# Fitting a helical minibinder to a winged helix regulator

A single phenylalanine, the only one in its chain, sits on a helix near the start of our target, among leucines and arginines. That target is a winged helix-turn-helix transcriptional regulator from Planctomycetales bacterium ZRK34, possibly one domain of a larger protein. The binder has 84 residues in three helices. The structures and binding effects we discuss are a computer's informed guesses, and none has been measured.

Target sequence: MTRPIMSDADRADGFRGLSHPLRRKVLSLLAKGDCTVTALQEALNVSQPVLSRHLAVLRETGLVEDRKAGQQRIYRLRRPAVRRLTKWLRQLGA

Starting binder: SAEDARWQRRFRELARRESPFFRDRLRSGAASGEVDPDAAEAVRAFDELKRRLDSGDTRDLKKLRRRFRRGIRSLVAYLEKLLA

Predicted complex (target, then binder):
Amino acid sequence: MTRPIMSDADRADGFRGLSHPLRRKVLSLLAKGDCTVTALQEALNVSQPVLSRHLAVLRETGLVEDRKAGQQRIYRLRRPAVRRLTKWLRQLGA
Amino acid sequence: SAEDARWQRRFRELARRESPFFRDRLRSGAASGEVDPDAAEAVRAFDELKRRLDSGDTRDLKKLRRRFRRGIRSLVAYLEKLLA
């Protein structure tokens, strides 16, 4: 009996993160550099409640992480997680 | 062929492990307008391939497999751009 390298939940959650156009735009912005919630909101021209919901999904999928910097939250891309998802999808699409 | 058999084995493994969660999450997103077109195309091709393989109808699987692979490869290309 062997354990899979990635769990089904990890693969499914990462795919869920990619499944919405707004979340893909967030990821593209974070690939260019860490962003505050305000910077993301302004760049994407969306309300804060809408953005917060999508950021929560992205955190749950493991594709992004956040940290406090004073009274701001700063988001960044979790590149190792994105690389793992890419490798898995590449094998699936081979 | 050996290549086809290997691919079908990978696909059957995916269909067994991912199907309920994969489809449920994308269907929920579609209802709320959250489904990405590339993901939706991959899911549609996935569903049809699974249905065809389960029923033993192997006609035109090459075309369906190509559509599935194309959807997945589109997502891969996007992710590779993020990592560049």
């Amino acid at each position: 009996m062997t354990r899979p390298i990635m769990s089904d939940a990890d693969r499914a959650d990462g795919f869920r993160g990619l499944s919405h156009p707004l979340r893909r735009k967030v990821l593209s912005l974070l690939a260019k550099g860490d962003c505050t919630v305000t910077a993301l909101q302004e760049a994407l021209n969306v309300s804060q409640p809408v953005l917060s919901r999508h950021l929560a999904v992205l955190r749950e999928t493991g594709l992004v992480e956040d940290r406090k910097a004073g009274q701001q939250r700063i988001y960044r891309l979790r590149r190792p997680a994105v690389r793992r998802l890419t490798k898995w999808l590449r094998q699936l699409g081979a | 062929s050996a290549e086809d058999a290997r691919w079908q084995r990978r696909f059957r493994e995916l269909a067994r492990r991912e199907s309920p969660f994969f489809r449920d999450r994308l269907r929920s997103g579609a209802a709320s307008g959250e489904v990405d077109p590339d993901a939706a195309e991959a899911v549609r091709a996935f569903d049809e391939l699974k249905r065809r393989l389960d029923s033993g109808d192997t006609r035109d699987l090459k075309k369906l497999r190509r559509r599935f692979r194309r959807g997945i490869r589109s997502l891969v290309a996007y992710l590779e751009k993020l990592l560049a």

At the start, the binder's first and third helices cover a hydrophobic surface that includes the target's Phe15, Leu18, Trp88, Leu89 and Leu92, while a binder loop meets the target's Ser19 and Arg24. Each mutant is made from the best design so far and compared with it. Changed residues always belong to the binder, and the partners they touch belong to the target.

## 1. Positions 22 and 72

We begin with Phe22 to Tyr and Ile72 to Ser, a pair predicted to be harmless. Residue 22 leaves the target's Phe15 for Arg16, and the small serine gives up Leu89, Leu92 and Gly93. The binder resettles with its Phe11 against the target's Leu92, which may compensate. We keep the starting design.

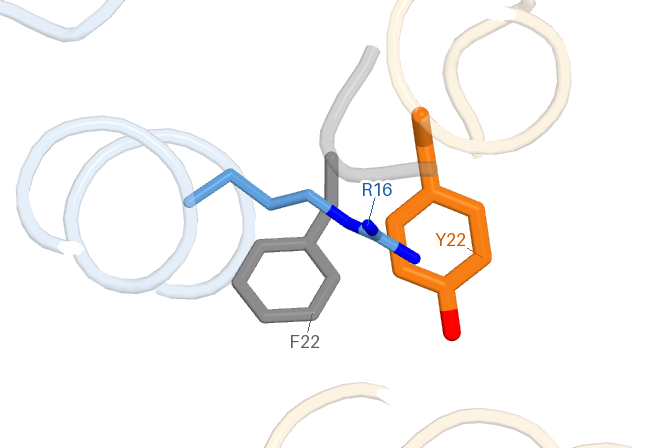
Phe22 to Tyr near target Arg16, with the old binder laid onto the new pose, the old side chain gray, the new one orange and target residues blue. Here and below, any dashes link polar atoms that lie close in one sampled model; the discussion ignores those that don't recur across predictions.

## 2. Positions 25 and 34

Arg25 to Val with Glu34 to Asp gives a predicted gain. In the first helix, Arg25 formed a salt bridge with the target's Asp13; valine instead nestles against Phe15, Leu18 and Ser19 as the binder moves. Asp34 loses the glutamate's contact with His20, and the binder's Asp36 lets go of Ser19 and Arg24. The new hydrophobic contact plausibly outweighs these losses. Both changes go forward.

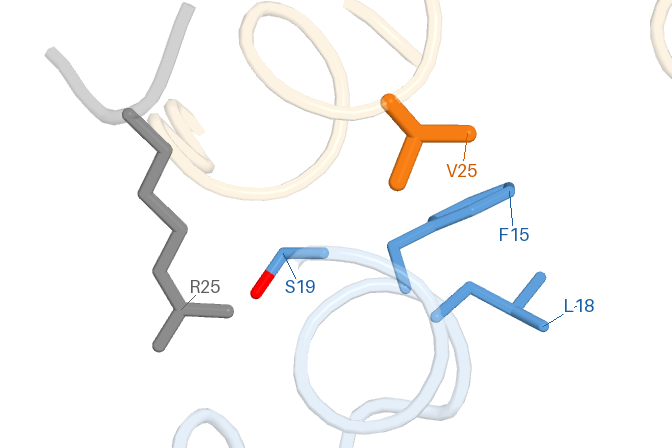
Arg25 to Val beside target Phe15, Leu18 and Ser19, with the old binder overlaid on the new pose.

## 3. Positions 76 and 79

With Val76 to Thr and Leu79 to Tyr, both in the third helix, predicted binding is weaker. The more polar threonine trades the target's Leu89 for Arg90. Tyrosine retains Leu18 and Thr86 and adds Val82, but the binder is displaced, and its Phe22 loses the target's Phe15. The ring may be too bulky here. We keep neither change.

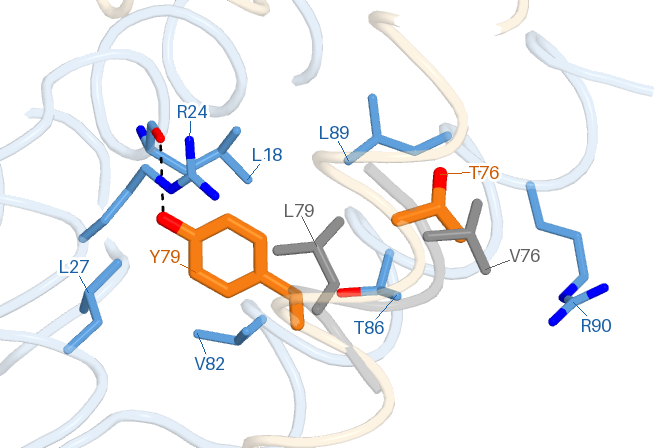
Leu79 to Tyr and Val76 to Thr among target Leu18, Val82, Thr86, Leu89 and Arg90.

## 4. Positions 14, 21, 79 and 80

Leu14 to Phe, Phe21 to Thr, Leu79 to His and Glu80 to Leu together bring a large predicted loss. Phe14 adds the target's Leu92 to its Trp88 contact, but Thr21 holds only Phe15, dropping Asp13 and Arg16. His79 abandons Leu18 and Thr86 for Arg24 and Ser28, while Leu80 exchanges a salt bridge with Arg90 for contact with Leu18. The third helix seems to have slipped from its seat, and we discard the set.

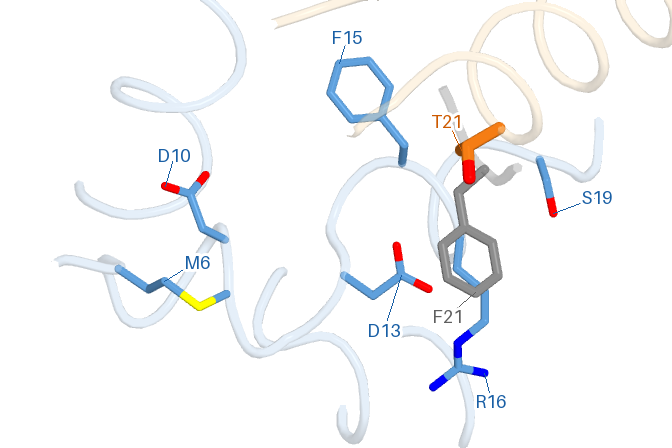
Phe21 to Thr near target Asp13, Phe15 and Arg16.

## 5. Positions 25 and 69

The mutant with Val25 to Ala and Arg69 to Tyr is expected to be a weaker binder. Alanine still touches the target's Phe15 but no longer reaches Leu18 or Ser19, so it probably underfills the space. Tyr69 stays by Gly93 without the arginine's hydrogen bond to the Ala94 backbone. Either could contribute, and both are dropped.

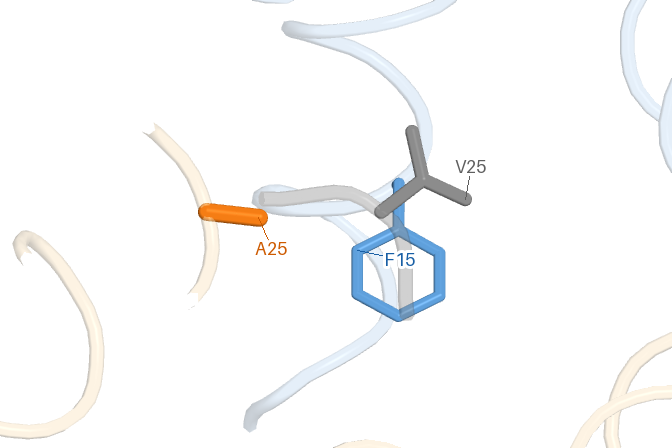
Val25 to Ala beside target Phe15, with the old binder superimposed on the new pose.

## 6. Positions 29 and 50

Gly29 to Ala and Lys50 to Gln leave predicted binding about the same. Unlike the glycine, Ala29 just grazes the target's Arg24, while position 50 has no lasting contact either way. The binder's Ser28 and Ser32 pick up hydrogen bonds without evident benefit. The best design so far stands.

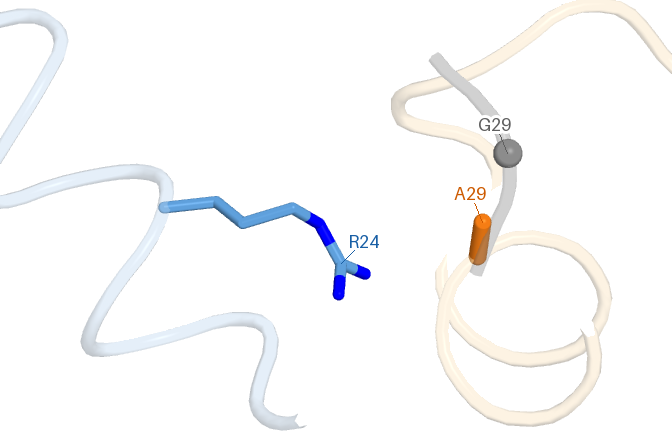
Gly29 to Ala near target Arg24, with the old binder overlaid on the new pose.

## 7. Positions 31 and 83

Ala31 to Val with Leu83 to Glu is predicted to be harmless. Residue 31 loses only a faint touch on the target's Arg24. Near the binder's end, Glu83 keeps Val82 and Arg83, leaves Arg79 and hydrogen-bonds to Thr86, suggesting that this edge accepts a polar group. We carry neither forward.

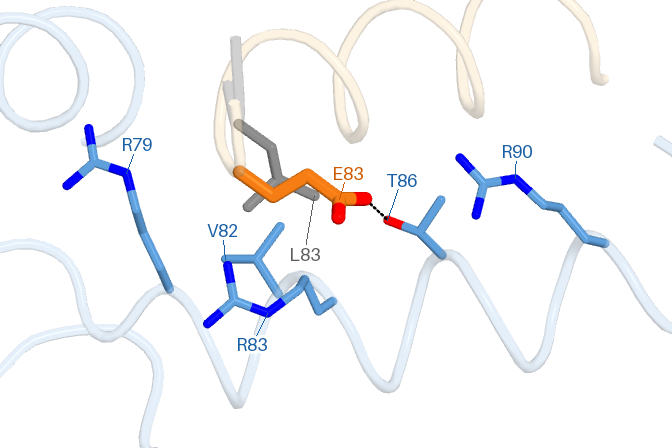
Leu83 to Glu among target Arg79, Val82, Arg83 and Thr86.

## 8. Positions 39 and 75

Predicted binding is stronger with Ala39 to Val and Leu75 to Gln. The alanine had no stable partner, whereas valine reaches from the second helix to the target's Phe15 and Ser19. Residue 75 moves from Leu89 to Phe15, and its new amide hydrogen-bonds to Arg24. Enclosing Phe15 more fully may explain the result, although the whole binder also repositions. This becomes the best design so far.

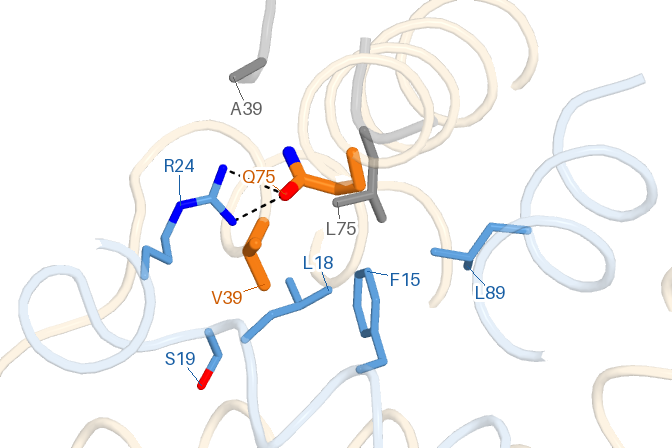
Leu75 to Gln and Ala39 to Val around target Phe15, Ser19, Arg24 and Leu89.

## 9. Positions 36 and 69

Asp36 to Ala with Arg69 to Leu is predicted to be harmful. By now the loop's Asp36 has regained its salt bridge with the target's Arg24. Alanine preserves the backbone hydrogen bond to Ser19, and the binder's Asp38 takes over the bridge. Leu69 settles on Gly93, which the arginine only brushed, as the binder's Ile72 loses it. These exchanges do not clearly explain the loss. We set the pair aside.

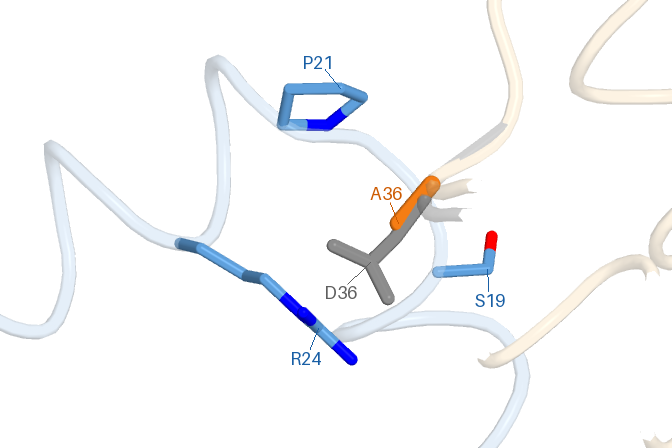
Asp36 to Ala beside target Ser19, Pro21 and Arg24.

## 10. Positions 14, 32, 69 and 72

Leu14 to Trp, Ser32 to His, Arg69 to Leu and Ile72 to Trp make little predicted difference. Trp14 keeps the target's Leu92, adds Trp88 and hydrogen-bonds to Gln91. Trp72 bonds to the Leu89 backbone but surrenders Phe15 and Gly93. His32 loses a faint contact with His20, and Leu69 remains peripheral. The larger rings appear to fit without net advantage, so we move on without them.

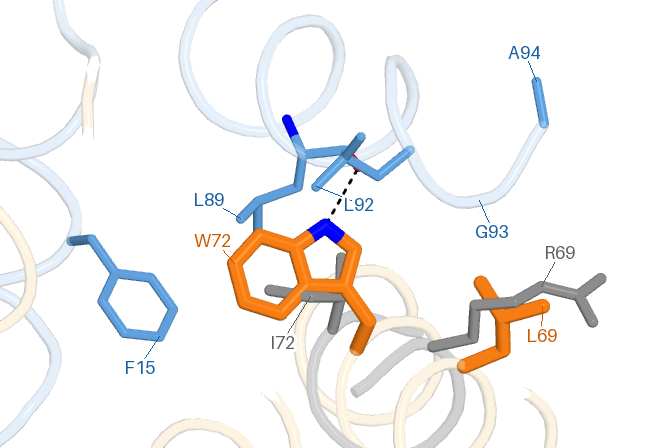
Ile72 to Trp and Arg69 to Leu near target Phe15, Leu89, Leu92 and Gly93.

## 11. Positions 21 and 36

Phe21 to Tyr with Asp36 to Tyr is neutral in the prediction. Tyr21 extends from the target's Ala12 to Ala9. Tyr36 loses the salt bridge but still lies against Arg24 and bonds to Ser19 through its backbone, so an acid seems dispensable here. Neither change is kept.

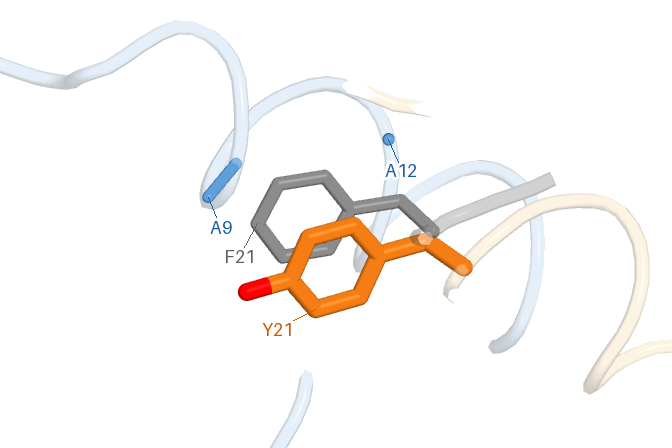
Phe21 to Tyr beside target Ala9 and Ala12.

## 12. Positions 36 and 83

For Asp36 to Lys and Leu83 to Met, we see a predicted loss. Methionine retains the leucine's partners, the target's Arg79, Val82 and Arg83. Lys36, however, loses both Ser19 and Arg24, and the binder's first helix loses contacts with the target's Trp88. Repulsion between lysine and Arg24 is a likely cause. We reject the pair.

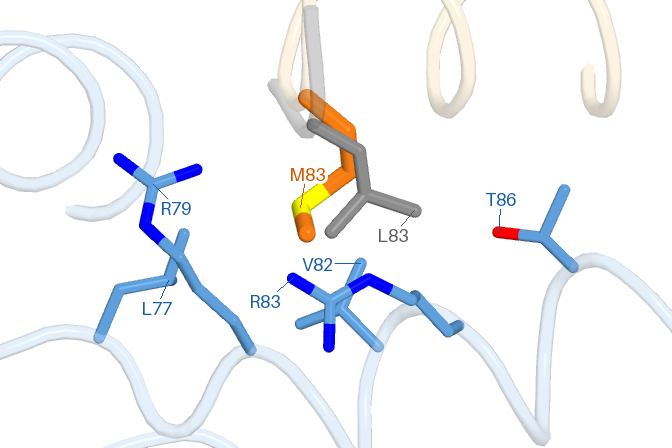
Leu83 to Met among target Arg79, Val82 and Arg83.

## 13. Positions 21, 28, 35 and 50

Phe21 to Val, Ser28 to Glu, Val35 to Ile and Lys50 to Arg are together predicted to be helpful. Val21 maintains contact with the target's Ala12, Ile35 still only skims Ser19 and Pro21, and Arg50 stays off the interface. The clear novelty is Glu28, which forms a salt bridge with Arg23 where serine hardly reached. That is a plausible source of the gain, though it is not tested alone. All four go forward.

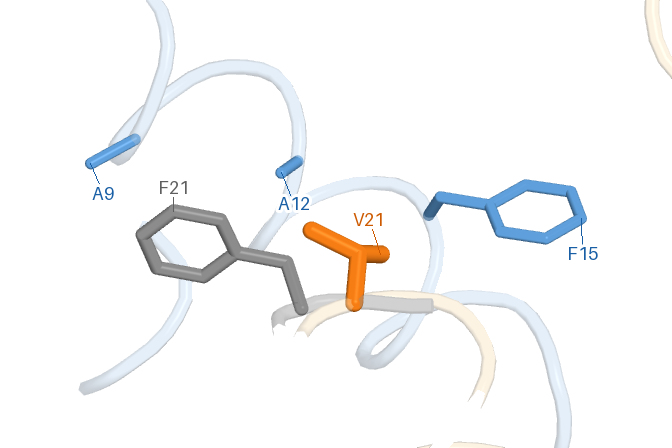
Phe21 to Val near target Ala9, Ala12 and Phe15.

## 14. Positions 78 and 83

Tyr78 to Trp with Leu83 to Met leaves predicted binding essentially unchanged. Tryptophan gives up the tyrosine's hydrogen bond to the target's Arg24 backbone but spreads over Leu18 and Leu27, perhaps an even trade. Met83 keeps Arg79 and Val82 while losing Arg83. The best design so far stays.

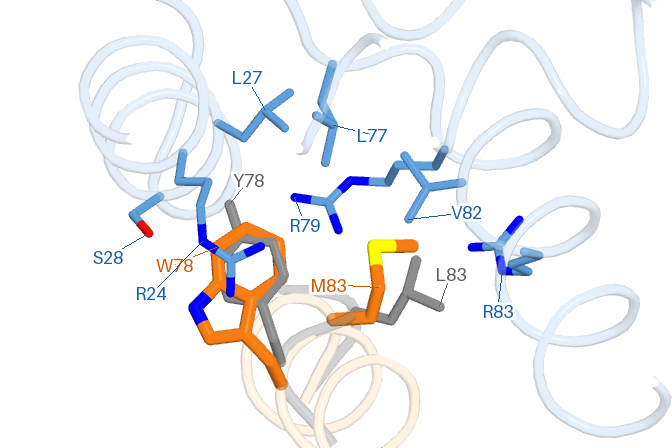
Leu83 to Met and Tyr78 to Trp near target Arg24, Leu27, Arg79 and Val82.

## 15. Positions 36, 68, 69 and 78

Combining Asp36 to Ala, Phe68 to Tyr, Arg69 to Leu and Tyr78 to Phe gives what is expected to be a stronger binder. Tyr68 hydrogen-bonds to the backbone of the target's Leu92, which phenylalanine merely leaned against. Phe78 trades its bond to Arg24 for contact with Leu18 and Leu27. Leu69 exchanges a bond to Ala94 for contact with Gly93, and with Ala36 in place the binder's Asp38 again pairs with Arg24.

The changes at 36 and 69 were a predicted loss in mutant 9, so the gain probably depends on positions 68 and 78, or on the altered background. We keep all four.

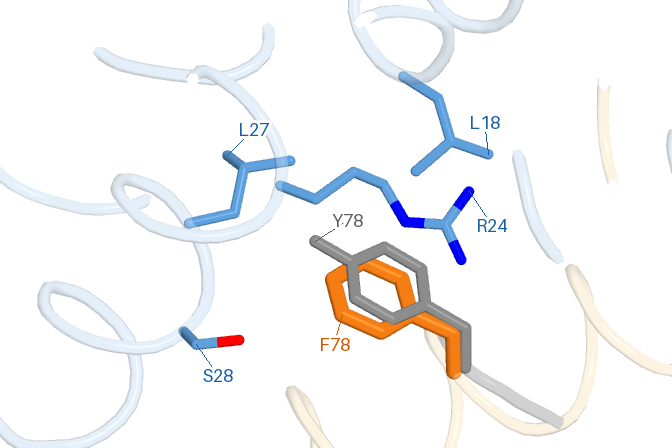
Tyr78 to Phe among target Leu18, Arg24, Leu27 and Ser28.

## 16. Positions 25 and 75

Val25 to Glu with Gln75 to Phe is predicted to be very harmful. Glu25 leaves the target's Phe15 and Arg16 for a salt bridge with Arg23. Phe75 keeps Phe15 and Leu18 and adds Arg24, but the binder's Glu18 and Val21 lose the target's Trp88 and Ala12, respectively. A charge at 25, extra bulk at 75, or both may unseat the first helix. Neither is retained.

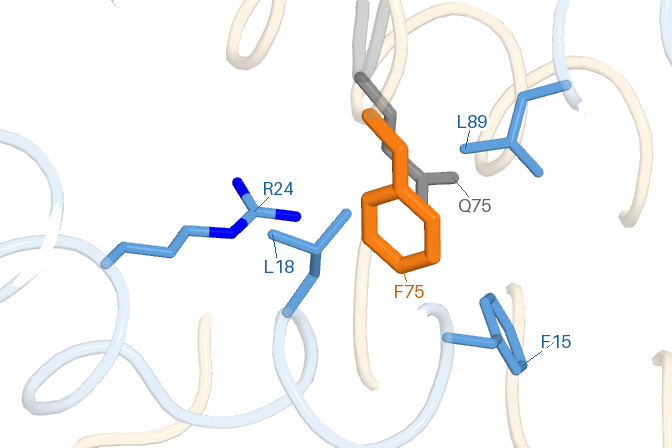
Gln75 to Phe among target Phe15, Leu18, Arg24 and Leu89.

## 17. Positions 78 and 83

With Phe78 to Leu and Leu83 to Gln, predicted binding holds about level. The smaller Leu78 keeps the target's Arg24 but loses Leu18 and Leu27. Gln83 leaves Arg79 and hydrogen-bonds to Thr86, much as glutamate did, which may offset that. We adopt neither.

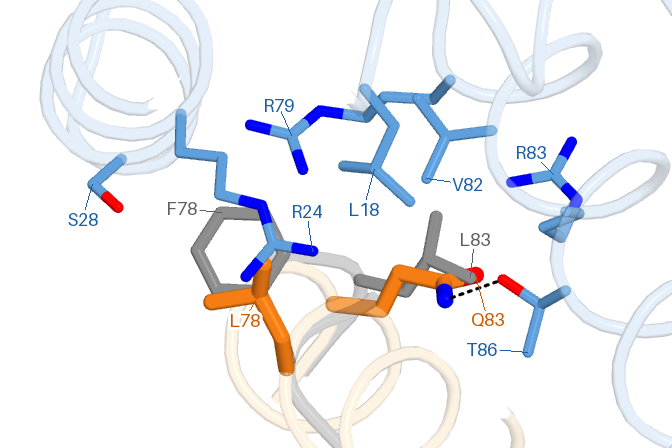
Leu83 to Gln and Phe78 to Leu near target Leu18, Arg24, Val82, Arg83 and Thr86.

## 18. Positions 38, 72, 75 and 78

Asp38 to Glu, Ile72 to Ala, Gln75 to Arg and Phe78 to Leu make predicted binding much weaker. Glu38 loses the salt bridge with the target's Arg24, Ala72 all but withdraws from Leu89, Leu92 and Gly93, and Leu78 again loses Leu18 and Leu27. Arg75 puts a charge among Phe15, Leu18 and Leu89. Since smaller residues at 72 and 78 were tolerated earlier, suspicion falls on 38, 75 or the accumulated losses. We discard the set.

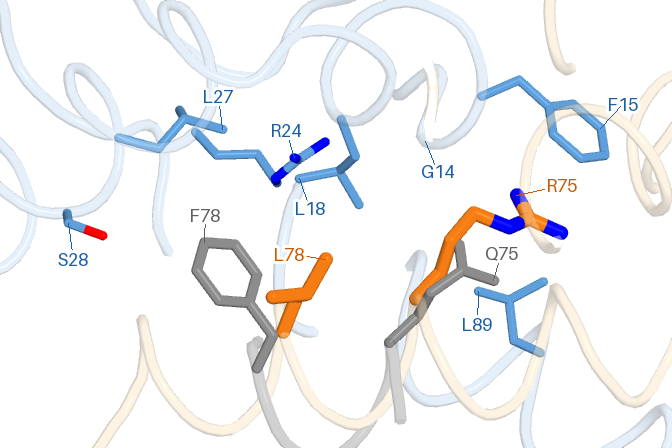
Gln75 to Arg and Phe78 to Leu among target Phe15, Leu18, Arg24, Leu27 and Leu89.

## 19. Positions 18, 21, 79 and 82

Glu18 to Lys, Val21 to Glu, Leu79 to Met and Leu82 to Phe produce a predicted loss. Lys18 still touches the target's Trp88 but lacks the hydrogen bond, and Glu21 turns from Phe15 to Trp88. Met79 preserves the leucine's contacts. Phe82 loses Leu27 and its backbone bond to Arg79 and only skims Ser28 and Ala31, suggesting that the ring fits poorly. None is kept.

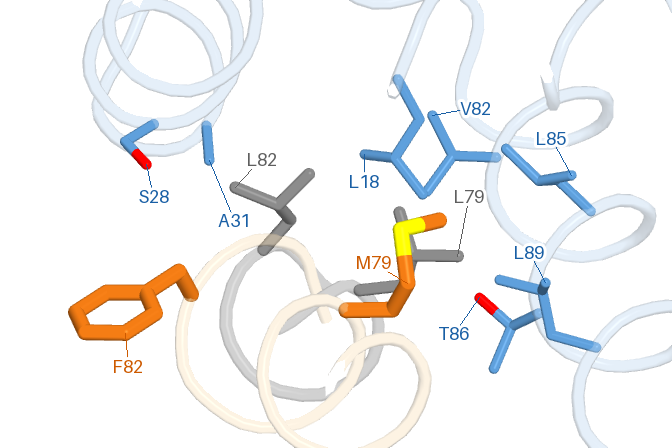
Leu79 to Met and Leu82 to Phe near target Leu18, Ser28, Ala31, Val82 and Thr86.

## What this target wants

The best design overall is mutant 15, which also carries the changes from mutants 2, 8 and 13. It is expected to be a much stronger binder than the starting design, and its interface is modelled with confidence.

Final binder: SAEDARWQRRFRELARRESPVFRDVLREGAASGDIAPDVAEAVRAFDELRRRLDSGDTRDLKKLRRRYLRGIRSQVAFLEKLLA

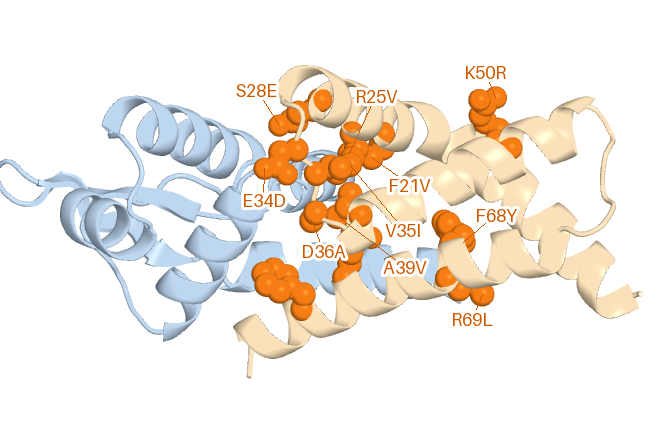
The whole final complex, with the target pale blue, the binder pale orange and the side chains that differ from the start as orange spheres.

Because changes came in groups, individual preferences remain inferences. The predictions favor enclosing the target's Phe15 with compact hydrophobic side chains, the binder's valines at 21, 25, 39 and 43, alongside Phe22 and a neutral Gln75. Along the third helix, they favor aliphatic Val76, Leu79 and Leu82, with Phe78 against the target's Leu18 and Leu27. Binder positions 72 and 83 appear more forgiving.

Around that core, the predictions favor acids at binder positions 28, 38 and 80, facing the target's arginines. Hydrogen bonds complete the rim, from binder Glu18 to target Trp88, from binder Tyr68 to the target's Leu92 backbone, and from the backbone of binder residue 36 to target Ser19.

They disfavor designs that shrink or charge the binder's Val25, put phenylalanine or arginine at 75, put rings at 79 or 82, or bring a lysine at 36 up to the target's Arg24.